Student: How does an antibody grip a mostly helical surface where acidic and basic side chains lie among hydrophobic ones and exposed backbone? That is the problem posed by this site on a YgjP-like metallopeptidase domain-containing protein from Oscillospiraceae.

The target sequence is MLDFLEEHLPERLRPLLEKARELLPELTRKYAELMGVEYGSVKITSAQKRFGSCSGKNNICYSYILMQYPIEAIEYVVVHELAHTVHHDHSRDFYNLIAEYMPDYKQREKLLKK

The starting Fv is VH: QVQLQESGPGLVAPSQSLSITCTVSGFSLTDASINWVRQPPGKGLEWLGMITYFEDAYYNSALKSRLSISKDNSKSQVFLKMNSLHTDDTARYYCAREKNGRLDYWGQGTTLTVSS VL: DIVLTQSPASLSASVGETVTITCRASGNIGSNRAWYQQKQGKSPQLLVYSTSKLNDGVPSRFSGSGSGTQYSLKINSLQPEDFGSYYCQHRLGITWTFGGGTKLEIK

A model of the two together, with the target as the first chain:
């Protein structure tokens, strides 16, 4: 089976995909270790409406467009999706988990709105 | 087979320093984090600190000023150092492998007695 | 910081009885909860992780449960080899906390 994202991505965007495939799995592994959580798989997608997702089986996807943002924002998305392996909602407990690692998460989230 | 083994000095005088070595086999220190836990005689377990697979160390805040954890990946060894010992540091000291937020393999522990 | 209050501190029970050990947290701790058994003179051993999952080789008479701030270890049909100390544990972020322990003795 061929990787359809890799084959159909405009050439001008290919550096973002390559960077995403290098950076995001390692950041996910690092933050999972720090947070004491387990995750399934990491995949890179072409999603335009959201930067990341976490399935009920804790499989994580990130959009390659995330690579256009500052590292602080990228790290927030990683921690956000990892928090979903513990809390499958956006409750106080979900954000309390994020805040334990990332007290400035609200400032980092604002960076994604640019 | 995953194994961890602690070795240390046994008996140390107050105000001196402790150095305990955890030697591991059956896995690589580049793939796993190692935690240190102690247990005073007749008492419960106390977490001391950890060193991650990517070399960052974290410590129990009450003990942080006296603790240092380091490792040598090529020798499969993790080192716990503690300064300024006092008699209530007398305990059995364990190293343990961390997997997904839990300590799945433990060493046998080594006893430290701090006495004049 | 989250404080774990483990109860009871000491428990006497007969072979064949069912016992329950409880751990209560001062705040919400998620599902990263574990139970360890420590027999006299031995290292702790993992019994239960992720609240209710049994570690490999642990007999099915052990079970973990709980949600929110309270979780429990249940031992059905207590056996002679079950004597020892039991510790609850939680990890959230870099905060590691053990409960104070429960000494389980035969009556």
């Amino acid at each position: 089976m061929l990787d359809f994202l890799e084959e159909h991505l405009p050439e001008r965007l290919r550096p973002l995909l390559e960077k995403a495939r290098e950076l995001l799995p390692e950041l996910t592994r690092k933050y999972a270790e720090l947070m004491g959580v387990e995750y399934g798989s990491v995949k890179i997608t072409s999603a335009q409406k959201r930067f990341g997702s976490c399935s009920g089986k804790n499989n994580i996807c990130y959009s390659y467009i995330l690579m256009q943002y500052p590292i602080e924002a990228i790290e927030y998305v990683v921690v956000h999706e990892l928090a979903h392996t513990v809390h499958h909602d956006h409750s106080r407990d979900f954000y309390n988990l994020i805040a334990e690692y990332m007290p400035d998460y609200k400032q980092r989230e604002k960076l994604l709105k640019k | 087979q995953v194994q961890l083994q602690e070795s240390g000095p046994g008996l140390v005088a107050p105000s001196q320093s402790l150095s305990i070595t955890c030697t591991v086999s059956g896995f690589s220190l580049t793939d796993a984090s190692i935690n240190w836990v102690r247990q005073p005689p007749g008492k419960g377990l106390e977490w001391l600190g950890m060193i991650t697979y990517f070399e960052d160390a974290y410590y129990n805040s009450a003990l942080k000023s006296r603790l240092s954890i380091s490792k040598d990946n090529s020798k499969s060894q993790v080192f716990l150092k503690m300064n300024s010992l006092h008699t209530d540091d007398t305990a059995r000291y364990y190293c343990a492998r961390e997997k997904n937020g839990r300590l799945d393999y433990w060493g046998q522990g080594t006893t430290l007695t701090v006495s004049s | 910081d989250i404080v774990l209050t483990q109860s009871p501190a000491s428990l006497s029970a007969s072979v064949g009885e069912t016992v329950t050990i409880t751990c209560r947290a001062s705040g919400n701790i998620g599902s990263n909860r574990a139970w360890y058994q420590q027999k006299q003179g031995k290292s702790p051993q993992l019994l239960v992780y992720s609240t209710s999952k049994l570690n490999d080789g642990v007999p099915s008479r052990f079970s973990g449960s709980g949600s929110g701030t309270q979780y429990s270890l249940k031992i059905n049909s207590l056996q002679p080899e079950d004597f020892g100390s039991y510790y609850c544990q939680h990890r959230l972020g870099i905060t590691w906390t053990f409960g104070g322990g429960t000494k389980l003795e035969i009556k």

Tutor: It has to suit the charges while covering the nonpolar patches. Every structure and binding effect we discuss is computed, with nothing measured. Numbering is sequential along each chain. Antibody residues carry VH or VL, and unlabelled residues are the target's. Each round is compared with the incumbent, the best design so far.

Student: Round 1 combines VH Y53D, F54W and N100H. VH Tyr53 packs against Arg29 and Glu33 and hydrogen-bonds to the Lys30 backbone. VH Phe54 lies against Lys30, Glu33 and Leu34, and VH Asn100 against Glu38.

Tutor: Predicted binding is weaker, with no reliable placement of the antibody. Trading an aromatic ring for a carboxylate near Glu33 may hurt, but the mutations cannot be separated.

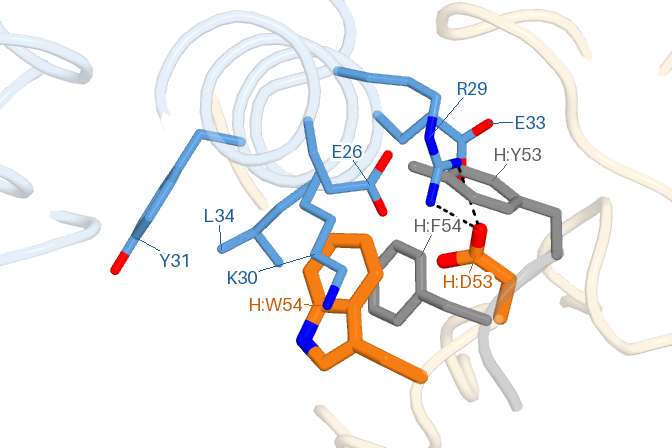
VH F54W and Y53D near Arg29, Lys30, Glu33 and Leu34, with old side chains gray, new ones orange and target residues blue. Only one of the repeated predictions is pictured each time, with dashes for its possible hydrogen bonds; only those that persist from model to model count as bonds in the text.

Student: Round 2 is VL N28R. That CDR-L1 asparagine rests on Asp93 and hydrogen-bonds to it.

Tutor: This is expected to enhance affinity, and it becomes the incumbent. The pose shifts and VL Arg28 packs against His87. New hydrogen bonds join VL Ser50 to Glu38 and the VL Gly93 backbone to that of Met35. The benefit may come from this resettling as much as from arginine itself.

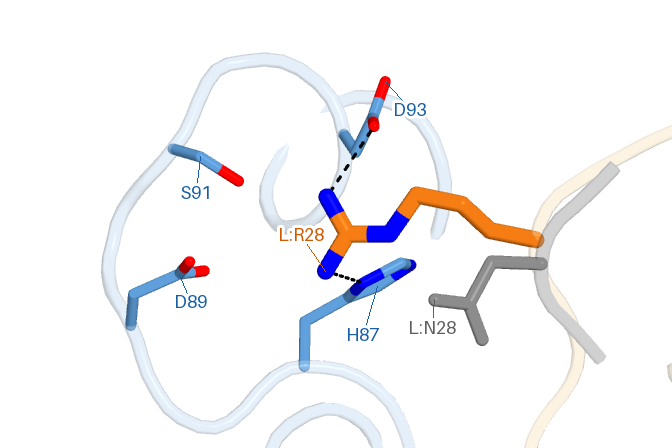
VL N28R with His87, Asp89 and Asp93.

Student: Round 3 brings VH F54D, VL G30S and VL L92I. VH Phe54 covers Lys30, Glu33 and Leu34, VL Gly30 grazes Val86, and VL Leu92 leans on Leu97.

Tutor: The set is computed to be highly unfavorable, and no dependable pose emerges. Aspartate would be a poor cover for Leu34, though any of these mutations could contribute.

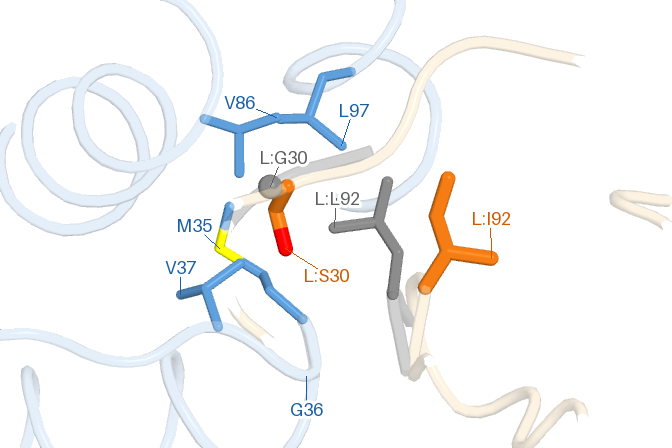
VL L92I and G30S near Met35, Val86 and Leu97.

Student: Round 4 is VL R91K alone. This CDR-L3 arginine forms a salt bridge with Glu33, hydrogen-bonds to its backbone and packs against Gly36.

Tutor: Predicted binding is much weaker, and the pose is uncertain. Lysine keeps the charge but lacks the branched guanidinium group, so in these surroundings it may be unable to hold both side chain and backbone.

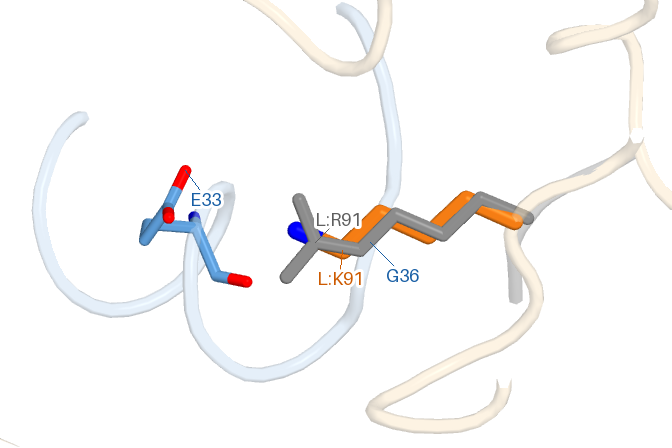
VL R91K beside Glu33 and Gly36.

Student: Round 5 has VH Y53V, Y58F and N100R. VH Tyr53 now also hydrogen-bonds to Glu26, VH Tyr58 packs against Leu34, and VH Asn100 only brushes Glu38.

Tutor: Together they are expected to reduce affinity sharply, with no credible complex. Valine has neither tyrosine's reach nor its hydroxyl, which is one possible cause.

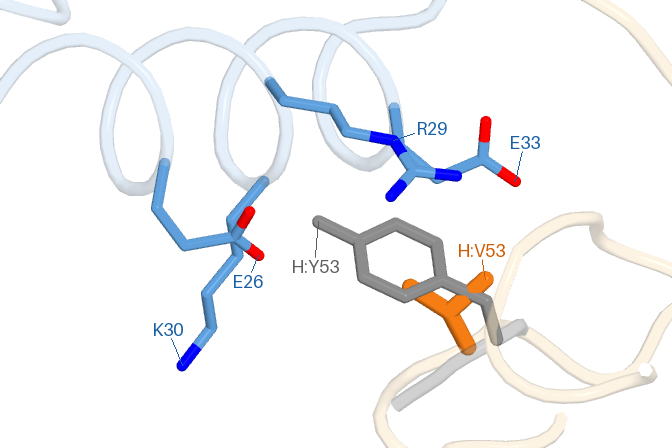
VH Y53V with Glu26, Arg29, Lys30 and Glu33.

Student: What about round 6, with VH F54Y, VH Y58K and VL R91H? Both VH rings touch Leu34, and VL Arg91 holds Glu33.

Tutor: It is predicted to be strongly deleterious. Without a trustworthy pose, I can only suspect the charge placed beside Leu34 or histidine's shorter reach toward Glu33.

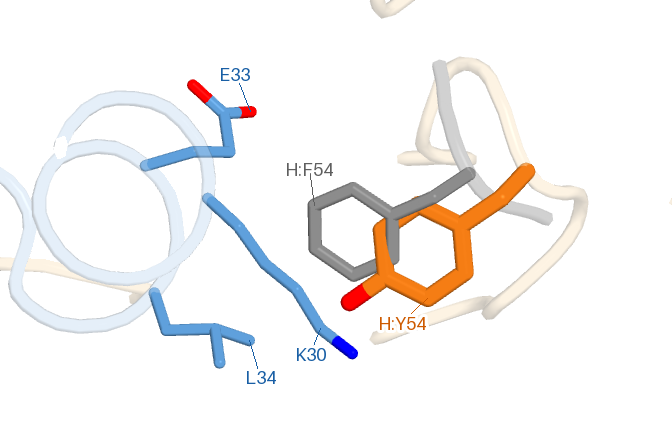
VH F54Y beside Lys30, Glu33 and Leu34.

Student: Round 7 isolates VH Y53D, replacing the ring that spans Glu26, Arg29, Lys30 and Glu33.

Tutor: Predicted binding is far weaker, with no settled pose, so this mutation alone suffices to do harm. Aspartate probably sacrifices the packing while bringing negative charge near the glutamates.

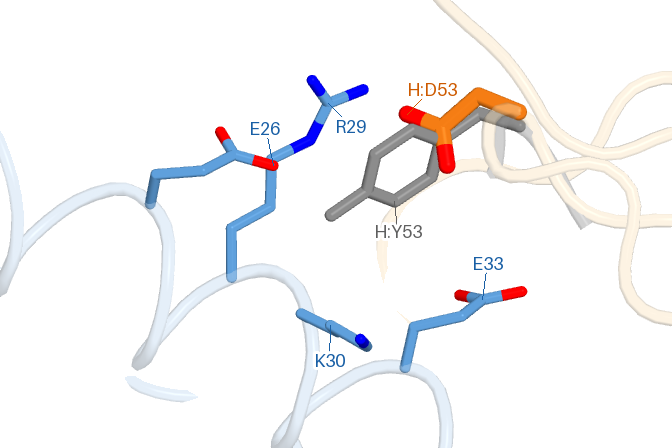
VH Y53D among Glu26, Arg29, Lys30 and Glu33.

Student: Round 8 joins VH Y53N with VL L92M and G93W. Besides that same tyrosine, it changes VL Leu92, against Leu97, and VL Gly93, whose backbone bonds to Met35 and Tyr101.

Tutor: This is computed to be very unfavorable, and the antibody finds no convincing position. Tryptophan may not fit where glycine approaches so closely, but losing the tyrosine could also explain it.

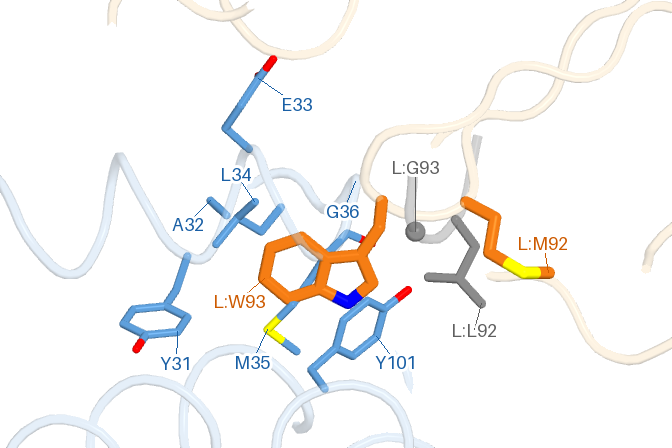
VL G93W and L92M near Leu34, Met35 and Tyr101.

Student: Round 9 tries VH F54R, VH R102N and VL G30L. VH Phe54 sits over Lys30, Glu33 and Leu34, VH Arg102 has a salt bridge to Glu38, and VL Gly30 hardly meets Val86.

Tutor: Expect a large reduction in affinity. The pose is unresolved. Placing arginine near Lys30 and removing the partner of Glu38 are both plausible liabilities.

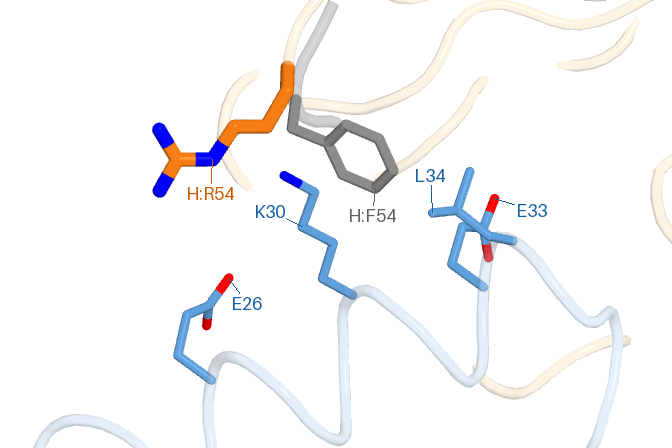
VH F54R with Glu26, Lys30, Glu33 and Leu34.

Student: Round 10 combines VH E98Q, VL G30V and VL R91K. VH Glu98 in CDR-H3 sits near the like-charged Glu33, VL Gly30 skims Val86, and VL Arg91 pairs with Glu33.

Tutor: Predicted binding is much stronger, giving a new incumbent in a shifted pose. VH Gln98 packs against Glu33 and hydrogen-bonds to its backbone. VL Val30 packs against Asp93, Asn96 and Leu97, and its backbone bonds to His87. VL Lys91 bonds to the Leu34 backbone and lies along Met35 and Gly36. Some contacts go, including VL Leu92 with Leu97 and VL Ser50 with Glu38.

Student: Yet VL R91K alone is predicted to be deleterious.

Tutor: Context matters. Neutralizing VH Glu98 presumably relieves repulsion and may make the arginine dispensable, while valine adds packing. No single mutation can be credited.

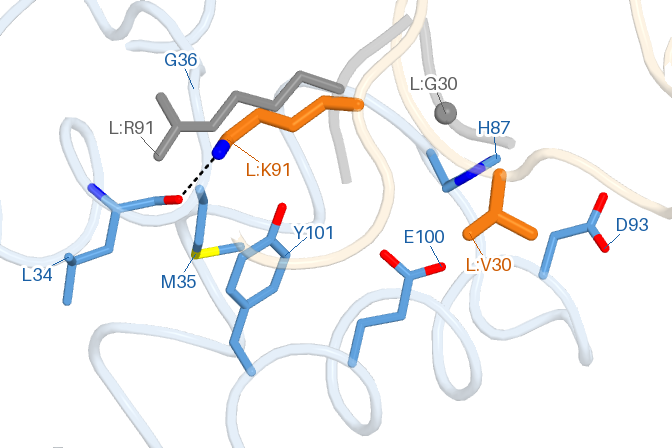
VL R91K and G30V with Leu34, Met35, Gly36, His87 and Asp93.

Student: Round 11 takes VH F54D by itself. The CDR-H2 ring still contacts Lys30, Glu33 and Leu34.

Tutor: It is computed to be strongly unfavorable. The aspartate gains a salt bridge with Lys30, but approaches Glu26 and gives up Glu33 and Leu34. The ion pair apparently cannot repay the repulsion and lost packing.

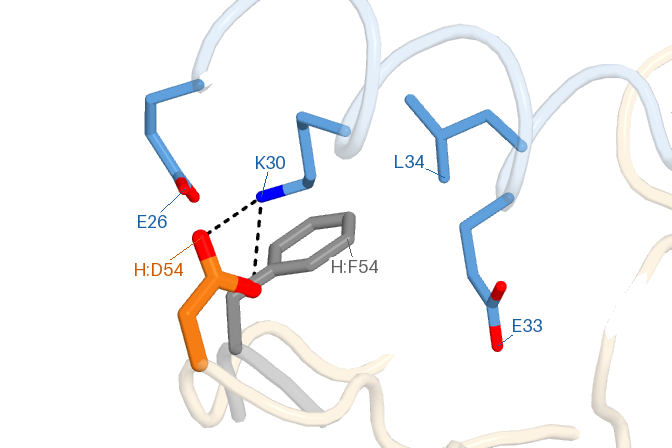
VH F54D amid Glu26, Lys30, Glu33 and Leu34.

Student: Round 12 is VH F54V, Q98K and N100K. That changes the same ring, the glutamine holding Glu33 and the asparagine resting on Glu38.

Tutor: These are expected to reduce affinity greatly, and no firm pose results. Lysines facing glutamates look attractive, but they may fit poorly, or valine may cover too little.

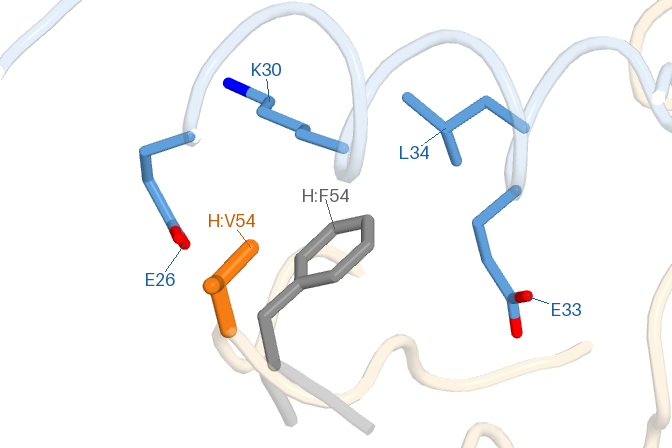
VH F54V near Lys30, Glu33 and Leu34.

Student: Round 13 is VL S31R, at a CDR-L1 serine in faint contact with Val86.

Tutor: Predicted binding is far weaker. The arginine forms a salt bridge with Glu100, hydrogen-bonds to Tyr101 and the Met35 backbone, and packs against Val86, Leu97 and Tyr101. Meanwhile VL Val30 loses His87 and Asp93, and VH Ser33 stops packing against Glu33. The bulk may unseat its neighbors, though the contacts hardly explain so large a drop.

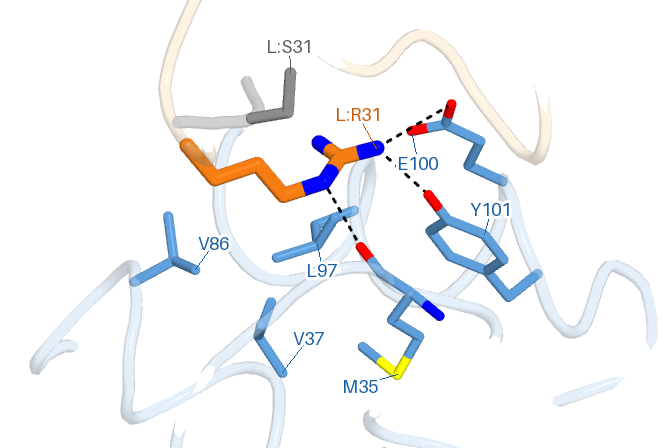
VL S31R with Met35, Val86, Leu97, Glu100 and Tyr101.

Student: Round 14 makes VH A32Y, VH T52L and VL L92S. The old residues only graze Glu33, Leu34 and Glu100, respectively.

Tutor: The combination is predicted to be beneficial and becomes the incumbent. VH Tyr32 has no persistent target contact, and the other replacements remain marginal. Elsewhere, VH Tyr53 regains its hydrogen bond to Glu26 and the VH Asn100 backbone bonds to Glu33. However, VH Phe54 leaves Glu33 and Leu34, and VH Lys99 nears the like-charged Arg29. Any benefit seems indirect, perhaps through loop shape.

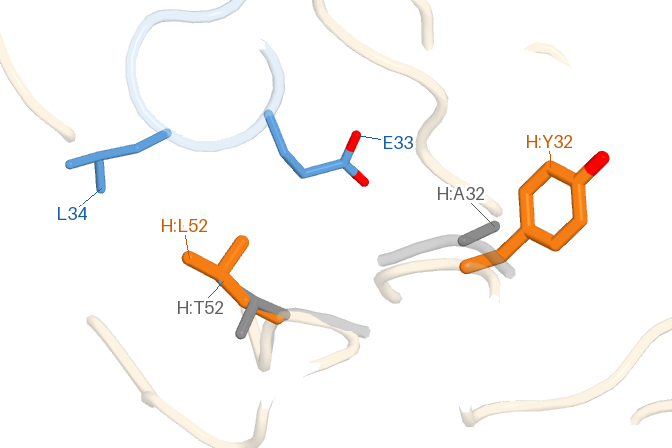
VH T52L and A32Y beside Glu33 and Leu34.

Student: Round 15 has VH S33T, VL S50Y and VL G93E. VH Ser33 packs against and hydrogen-bonds to Glu33, VL Ser50 brushes Glu38, and the VL Gly93 backbone bonds to Glu100 and Tyr101.

Tutor: They are computed to be highly unfavorable, leaving the pose in doubt. Each adds bulk, and the new glutamate may repel Glu100.

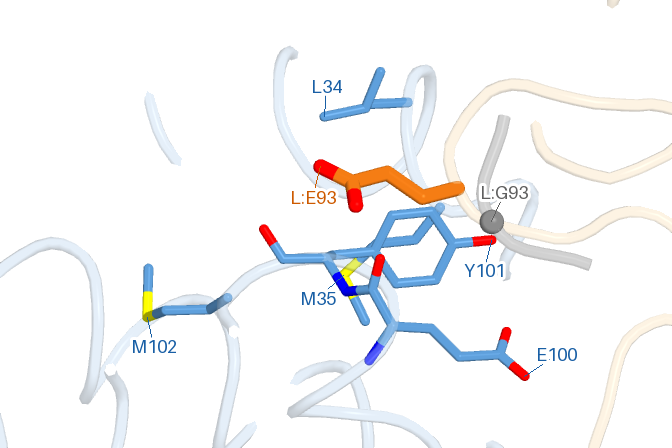
VL G93E near Met35, Glu100 and Tyr101.

Student: Round 16 is VH R102K. The arginine packs against Glu38 and forms a salt bridge with it.

Tutor: This is predicted to be neutral, so the incumbent stays. Lysine keeps the packing without the salt bridge, suggesting that this particular ion pair is dispensable.

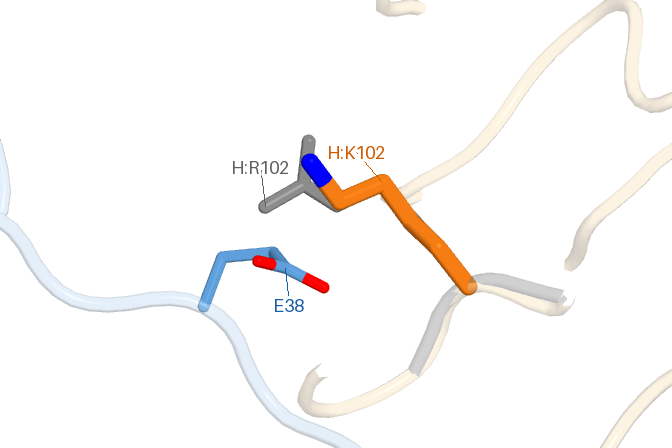
VH R102K beside Glu38.

Student: Round 17 is VH Y53E. The tyrosine packs along Arg29, Lys30 and Glu33, bonding to Glu26 and the Lys30 backbone.

Tutor: It is expected to reduce affinity markedly. Glutamate touches Glu33, like charge against like, and loses the ring's other contacts. VH Asp31 also releases Arg29. As with aspartate, an acid seems a poor substitute for this broad ring.

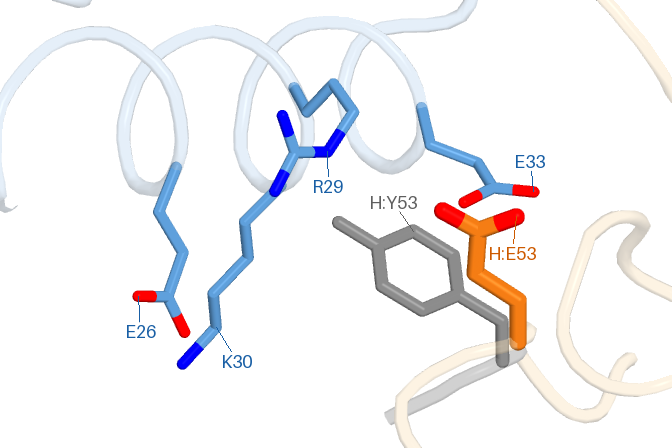
VH Y53E with Glu26, Arg29, Lys30 and Glu33.

Student: Which design is best overall?

Tutor: The round 14 design, carrying VH A32Y, T52L and E98Q with VL N28R, G30V, R91K and L92S. Its predicted binding is far stronger than at the start, and its interface is modelled with confidence.

Its sequence is VH: QVQLQESGPGLVAPSQSLSITCTVSGFSLTDYSINWVRQPPGKGLEWLGMILYFEDAYYNSALKSRLSISKDNSKSQVFLKMNSLHTDDTARYYCARQKNGRLDYWGQGTTLTVSS VL: DIVLTQSPASLSASVGETVTITCRASGRIVSNRAWYQQKQGKSPQLLVYSTSKLNDGVPSRFSGSGSGTQYSLKINSLQPEDFGSYYCQHKSGITWTFGGGTKLEIK

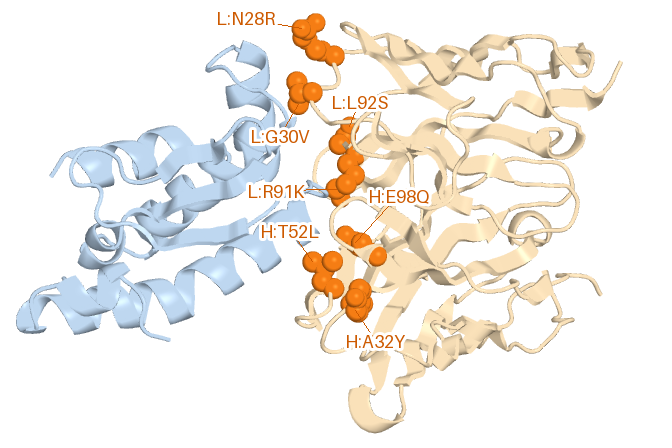
The final complex, with the target pale blue, the antibody pale orange and side chains differing from the start as orange spheres.

Student: So what does this target want from a binder?

Tutor: Along the helix from Glu26 to Leu34, the predictions favor aromatic cover from VH Tyr53 and Phe54, with VH Tyr58 against Leu34. Around Glu33 they favor neutral hydrogen bonders, VH Ser33 and Gln98. Glu38 is met by VH Asn100 and a long basic residue at VH 102, either arginine or lysine.

In VL, they favor Arg28, which ends up in a salt bridge with Asp93, and compact, nonpolar Val30 against Asn96 and Leu97. VL Gly93 offers its backbone to Glu100 and Tyr101. VL Lys91 suits the Leu34 backbone, but is favored only in company with VH Gln98 and VL Val30.

The predictions argue against acids at VH 53 or 54, arginine at VL 31 and, less certainly, bulk at VL 93. They disfavor gaining a salt bridge at the cost of existing packing.